# A nanobody against the chaperone NapD

The target is the chaperone NapD from Vibrionaceae, possibly a single domain of it: MSEFHVCSLIVYVVAEQLESIKKTIESLPGAEVPIFGESGKLVVVLEGEQKNDIVGRFDYIKQLPGVLDTTLVYHQMEEQSELKEA

The starting binder is a nanobody (VHH): EVQLVESGGGLVQPGRSLTLSCAASGFTGIVIYYGWYRQAPGKQRELVAAIRGEKTRYADSVKGRFTISRDNAKNSIYLQMNSLRPEDTALYYCAALEYADGRLYYYWGQGTQVTVSS

The site lies mostly on the target's β-strands, where Val6, Ile10, Ile35, Val43 and Val73 form a hydrophobic surface around the small, polar Ser8. Nearby target loops contribute Phe4 and His75, while Glu32 and Glu47 supply negative charge. Residues are numbered sequentially along each chain, so the nanobody follows no antibody numbering scheme.

All structures and binding effects here come from computation, not from measurement. Each design is made from the best one so far, the reference, and compared with it.

## CDR3 on the strands, CDR2 at the acidic patch

The first design changes binder leucine 104 to valine. In the starting nanobody, this CDR3 leucine rests against the target's Ser8, Leu9, Ile10 and Val73. Computed binding goes down, and the mutant cannot be placed on the target with confidence. Valine is shorter and branches closer to the backbone, so it may fail to reach the surface that leucine covers.

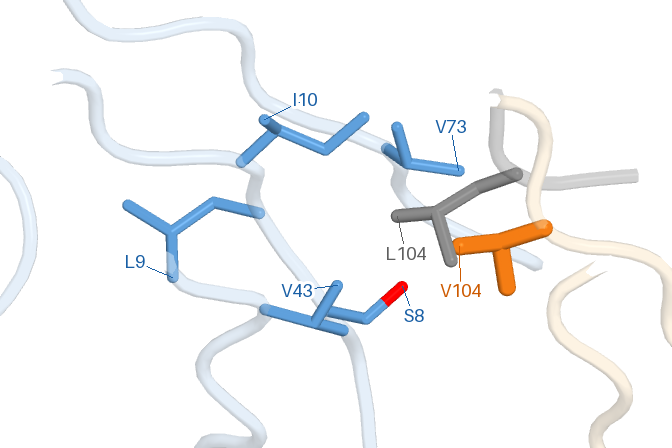
Leucine 104 to valine, with the old side chain in gray, the new one in orange, and target residues Ser8, Leu9, Ile10, Val43 and Val73 in blue. Throughout, dashed lines are the polar contacts of just the one model drawn; the description keeps to bonds found in a majority of the models.

In CDR2, arginine 57 to glutamine replaces a side chain that lies along the target's Phe4 and forms a salt bridge with its Glu47. This design is expected to be a weaker binder. No reliable model of the complex emerges, but neutral glutamine cannot form that salt bridge, which makes the lost charge a plausible cause.

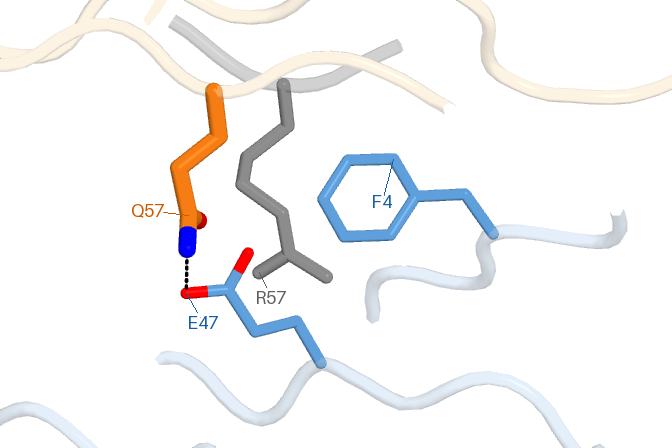
Arginine 57 to glutamine, beside target residues Phe4 and Glu47.

Leucine 104 to tyrosine puts an aromatic ring at the binder position that covers target residues Ser8 to Ile10 and Val73. The design scores far below the reference, and its binding geometry is uncertain. With both a smaller and a larger residue doing worse, this spot seems to suit the particular size and shape of leucine.

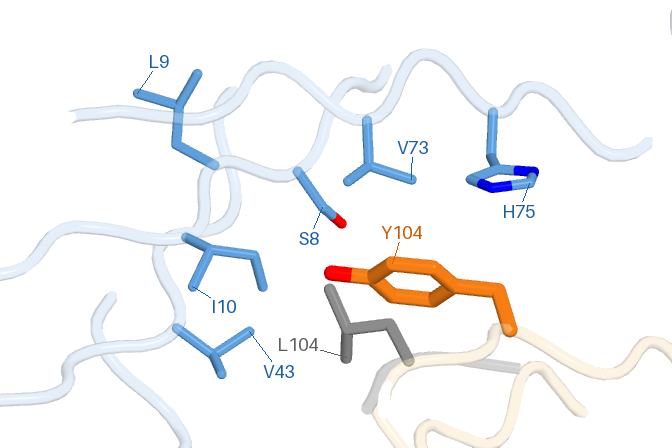
Leucine 104 to tyrosine, with the target's Ser8, Leu9, Ile10, Val43, Val73 and His75.

## CDR1 beside the target's His75

The binder's Tyr33 touches the target's Val6 and His75, and also hydrogen-bonds to that histidine. Mutating tyrosine 33 to proline is predicted to impair binding severely. There is no trustworthy structure to inspect, though proline has neither the aromatic ring nor the hydroxyl, and its constrained backbone could also distort CDR1.

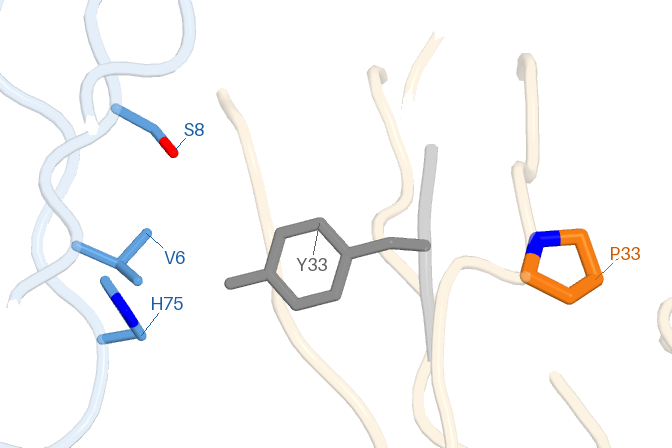
Tyrosine 33 to proline, near target residues Val6, Ser8 and His75.

Tyrosine 33 to arginine offers the same target residues, Val6 and His75, a long, charged side chain. This is expected to hurt, although less than proline, and again the complex is poorly defined. Arginine can donate hydrogen bonds, but it probably substitutes poorly for an aromatic ring against valine and histidine.

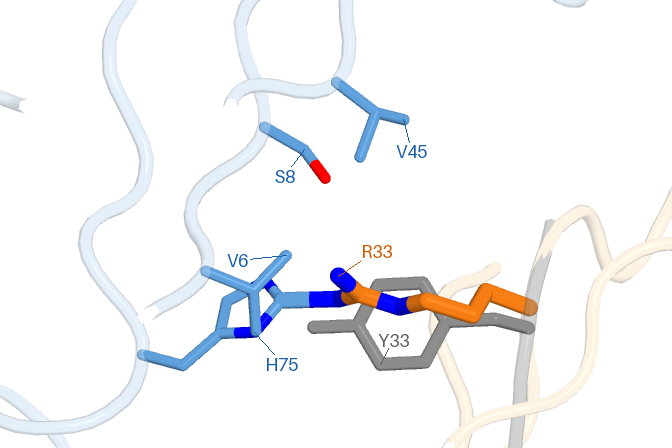
Tyrosine 33 to arginine, with the target's Val6, Ser8, Val45 and His75.

## The rim and the central strands

At the rim, the binder's Tyr58 in CDR2 only grazes the target's Phe4. Changing tyrosine 58 to phenylalanine leaves computed binding about the same, and the mutation is not kept. The new ring is just as peripheral, which suggests that the hydroxyl contributes little here.

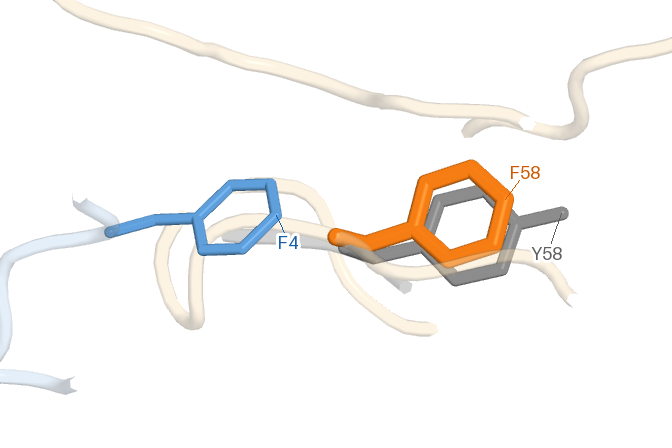
Tyrosine 58 to phenylalanine, next to the target's Phe4.

Tyrosine 99 to glutamine alters a CDR3 residue that leans on the target's Ile35 and Val43. Computed binding drops sharply, so the starting nanobody remains the reference. The mutant has no dependable placement; presumably a flexible, polar amide cannot cover these hydrophobic side chains as a broad ring does.

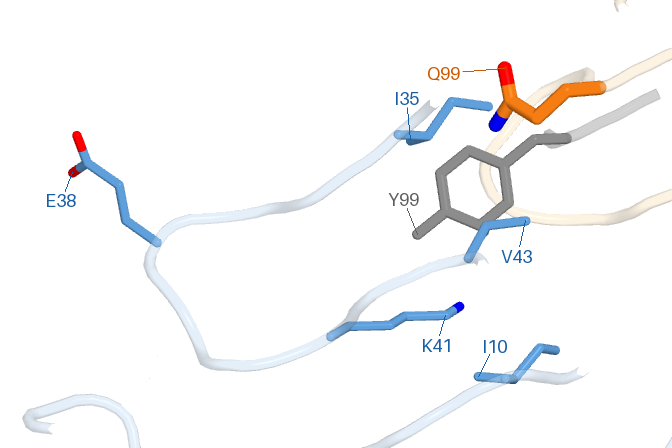
Tyrosine 99 to glutamine, among target residues Ile10, Ile35, Glu38, Lys41 and Val43.

Also in CDR3, leucine 97 to aspartate replaces a side chain that makes only glancing contact with the target's Ser8. The design is expected to be a stronger binder and becomes the reference. Asp97 hydrogen-bonds to the target's Ser8 and His75 and sits against its Val73. Elsewhere, binder Ile32 gains contact with target Val43, binder Leu47 meets target His5, and binder Arg52 forms a salt bridge with target Glu47. The likely explanation is that the carboxylate satisfies polar groups within an otherwise greasy surface, which leucine cannot do. The more distant changes may reflect a small shift in how the nanobody sits.

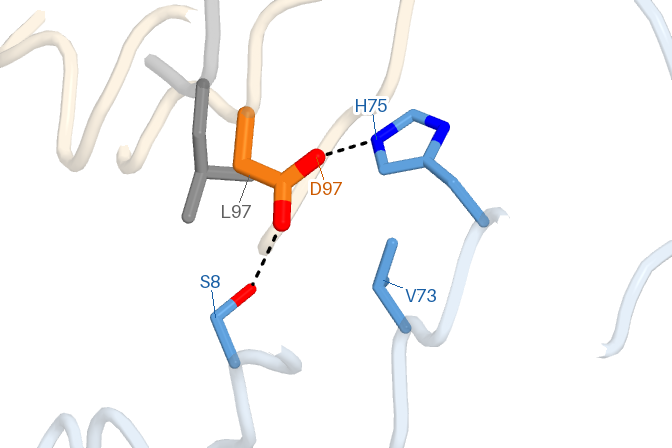
Leucine 97 to aspartate, with the target's Ser8, Val73 and His75.

With Asp97 in place, the binder's Tyr99 contacts the target's Ile10, Ile35 and Val43 and hydrogen-bonds to its Glu38. Tyrosine 99 to asparagine is predicted to impair binding greatly. The modelled complex is too uncertain to interpret, but the result echoes glutamine: an amide appears to be no replacement for the ring on this hydrophobic patch.

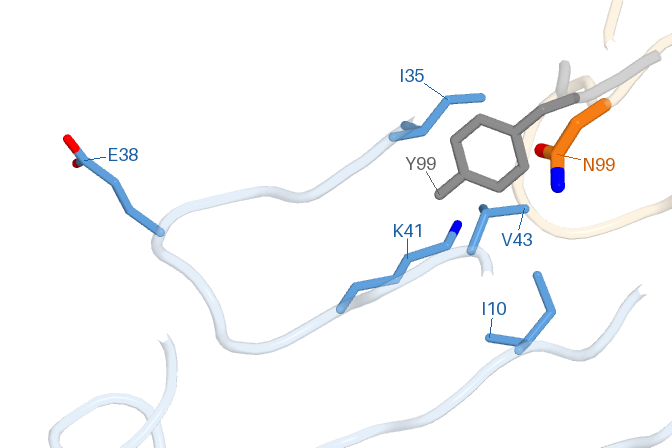
Tyrosine 99 to asparagine, among the target's Ile10, Ile35, Glu38, Lys41 and Val43.

Back at the rim, alanine 59 to methionine lengthens a CDR2 residue that scarcely reaches the target's Phe4. This design scores above the reference, and Met59 is carried forward alongside Asp97. The methionine also merely brushes that phenylalanine, so the contacts do not explain the gain.

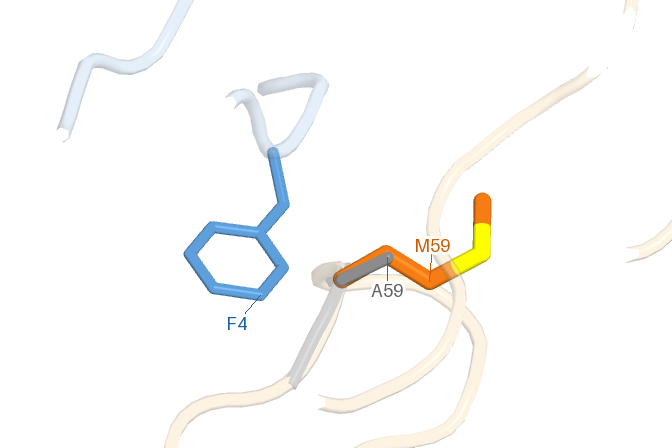
Alanine 59 to methionine, beside target residue Phe4.

## CDR3 and CDR1 across the sheet

In this reference, Tyr106 of CDR3 lies against the target's Val73 and His75. Mutating tyrosine 106 to leucine sends computed binding steeply down. The leucine only skims the target's Val73 and Tyr74, and target His75 loses both its hydrogen bond from binder Asp97 and its contact with binder Trp108. The damage may therefore come from disturbing the neighbours around the histidine, beyond any effect of removing the ring.

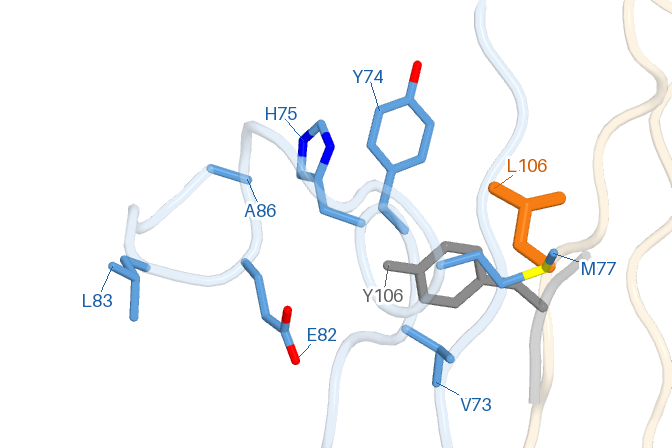
Tyrosine 106 to leucine, with target residues including Val73, Tyr74, His75 and Leu83.

Tyrosine 99 to phenylalanine removes just the hydroxyl from the binder ring that covers the target's Ile10, Ile35 and Val43. The mutation is expected to hurt. Phenylalanine keeps those contacts, and binder Asp97 even gains packing against target His75, so the contacts offer no clear cause. The penalty is milder than for either amide, suggesting that the ring does much of the work and the hydroxyl adds something, although this reference shows no hydrogen bond from it to the target.

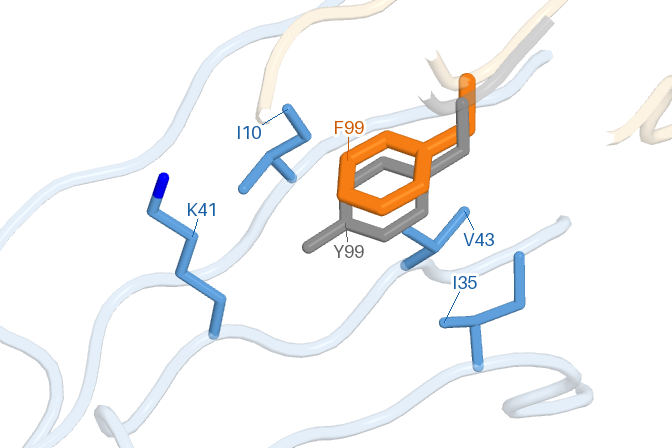
Tyrosine 99 to phenylalanine, with the target's Ile10, Ile35, Lys41 and Val43.

In CDR1, isoleucine 32 to phenylalanine enlarges a residue that now rests on the target's Val43. The result is expected to be a much weaker binder. The ring spreads over the target's Ser8, Pro34, Ile35, Val43 and Val45, but binder Leu47 loses contact with target His5, and binder Trp108 with target His75. The extra bulk probably props the nanobody away from the target elsewhere, so a broader local contact comes at the expense of the overall fit.

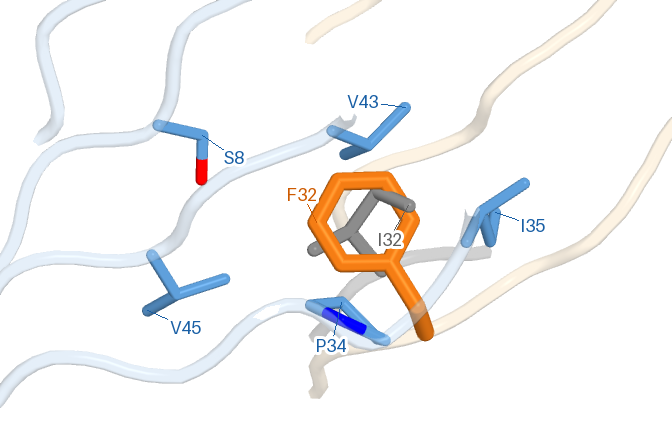
Isoleucine 32 to phenylalanine, with target residues Ser8, Pro34, Ile35, Val43 and Val45.

Leucine 104 to tyrosine now appears in the binder carrying Asp97 and Met59, where the leucine still covers the target's Ser8, Leu9, Ile10 and Val73. It scores far below the reference, as it did in the starting background, and yields no convincing arrangement of the two proteins. The intervening mutations apparently do nothing to make room for the ring.

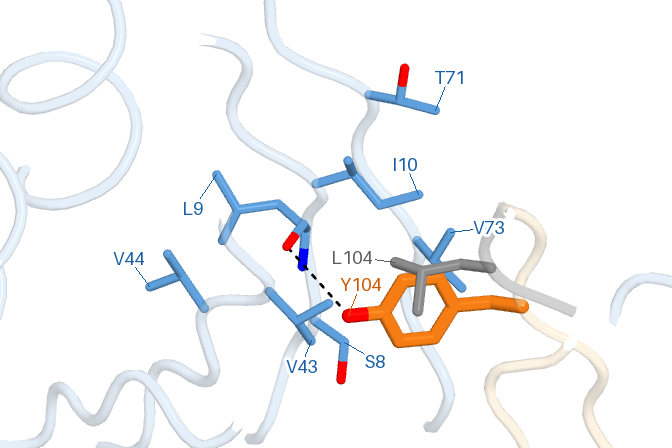
Leucine 104 to tyrosine, with target residues including Ser8, Leu9, Ile10, Thr71 and Val73.

Tyrosine 106 to valine puts a short, branched side chain where the binder's ring meets the target's Val73 and His75. Computed binding goes down. Valine maintains contact with both residues, and binder Asp97 gains packing against the histidine, so the loss is not evident from the contacts. That the interactions around the histidine survive may be why valine costs less than leucine.

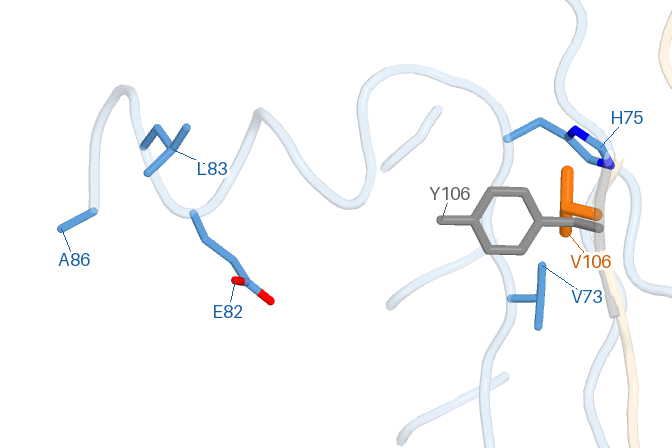
Tyrosine 106 to valine, near the target's Val73, His75, Glu82, Leu83 and Ala86.

Tyrosine 106 to alanine cuts the same binder side chain, lying on the target's Val73 and His75, back to a methyl group. This is predicted to improve binding, and the design becomes the reference. Alanine itself hardly touches either residue. Meanwhile, the binder's framework Arg45 gains a salt bridge with target Glu78 and binder Asp97 settles against target Val73 again, while binder Arg52 gives up its contact with target Val45 and its salt bridge with target Glu47.

Size alone cannot explain this position, since leucine and valine both score below tyrosine. One possibility is that the flat ring fits adequately, branched aliphatic groups fit awkwardly, and alanine leaves enough space for the nanobody to seat itself differently.

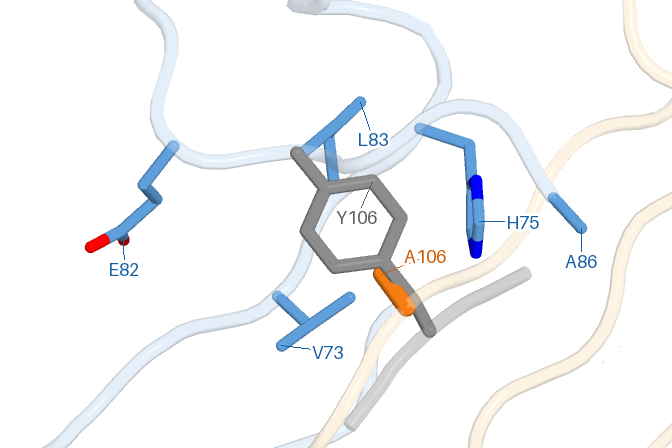
Tyrosine 106 to alanine, near target residues Val73, His75, Glu82, Leu83 and Ala86.

## The whole interface

The best design overall combines leucine 97 to aspartate, alanine 59 to methionine and tyrosine 106 to alanine. It is expected to be a much stronger binder than the starting nanobody, though confidence in its modelled interface is only moderate.

Its sequence is: EVQLVESGGGLVQPGRSLTLSCAASGFTGIVIYYGWYRQAPGKQRELVAAIRGEKTRYMDSVKGRFTISRDNAKNSIYLQMNSLRPEDTALYYCAADEYADGRLYAYWGQGTQVTVSS

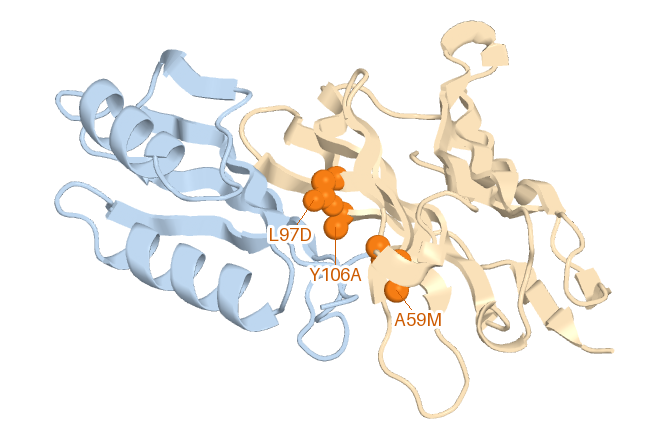
The final complex, with the target in pale blue, the binder in pale orange, and the mutated side chains Met59, Asp97 and Ala106 as orange spheres.

## What NapD wants from a binder

The predictions favor closely fitted hydrophobic side chains on the target's strands, with a polar partner among them. In CDR3, that means leucine at 104 over target residues Ser8 to Ile10 and Val73, tyrosine at 99 over the target's Ile10, Ile35 and Val43, and aspartate at 97 to hydrogen-bond with the target's Ser8 and His75. In CDR1, they favor keeping Ile32 against target Val43 and Tyr33 against target Val6.

Around this core, the model pairs positive binder residues with the target's glutamates: Arg52, Lys55 and Arg57 face the patch formed by target Glu32 and Glu47, and Arg45 meets target Glu78. Of these, only Arg57 is tested by mutation. Alanine is preferred at binder position 106 and methionine at 59, though neither makes much direct contact, and position 58 accepts tyrosine or phenylalanine.

The binder changes predicted to be worth avoiding are amides or loss of the hydroxyl at 99, valine or tyrosine at 104, phenylalanine at 32, proline or arginine at 33, neutral glutamine at 57, and leucine or valine at 106.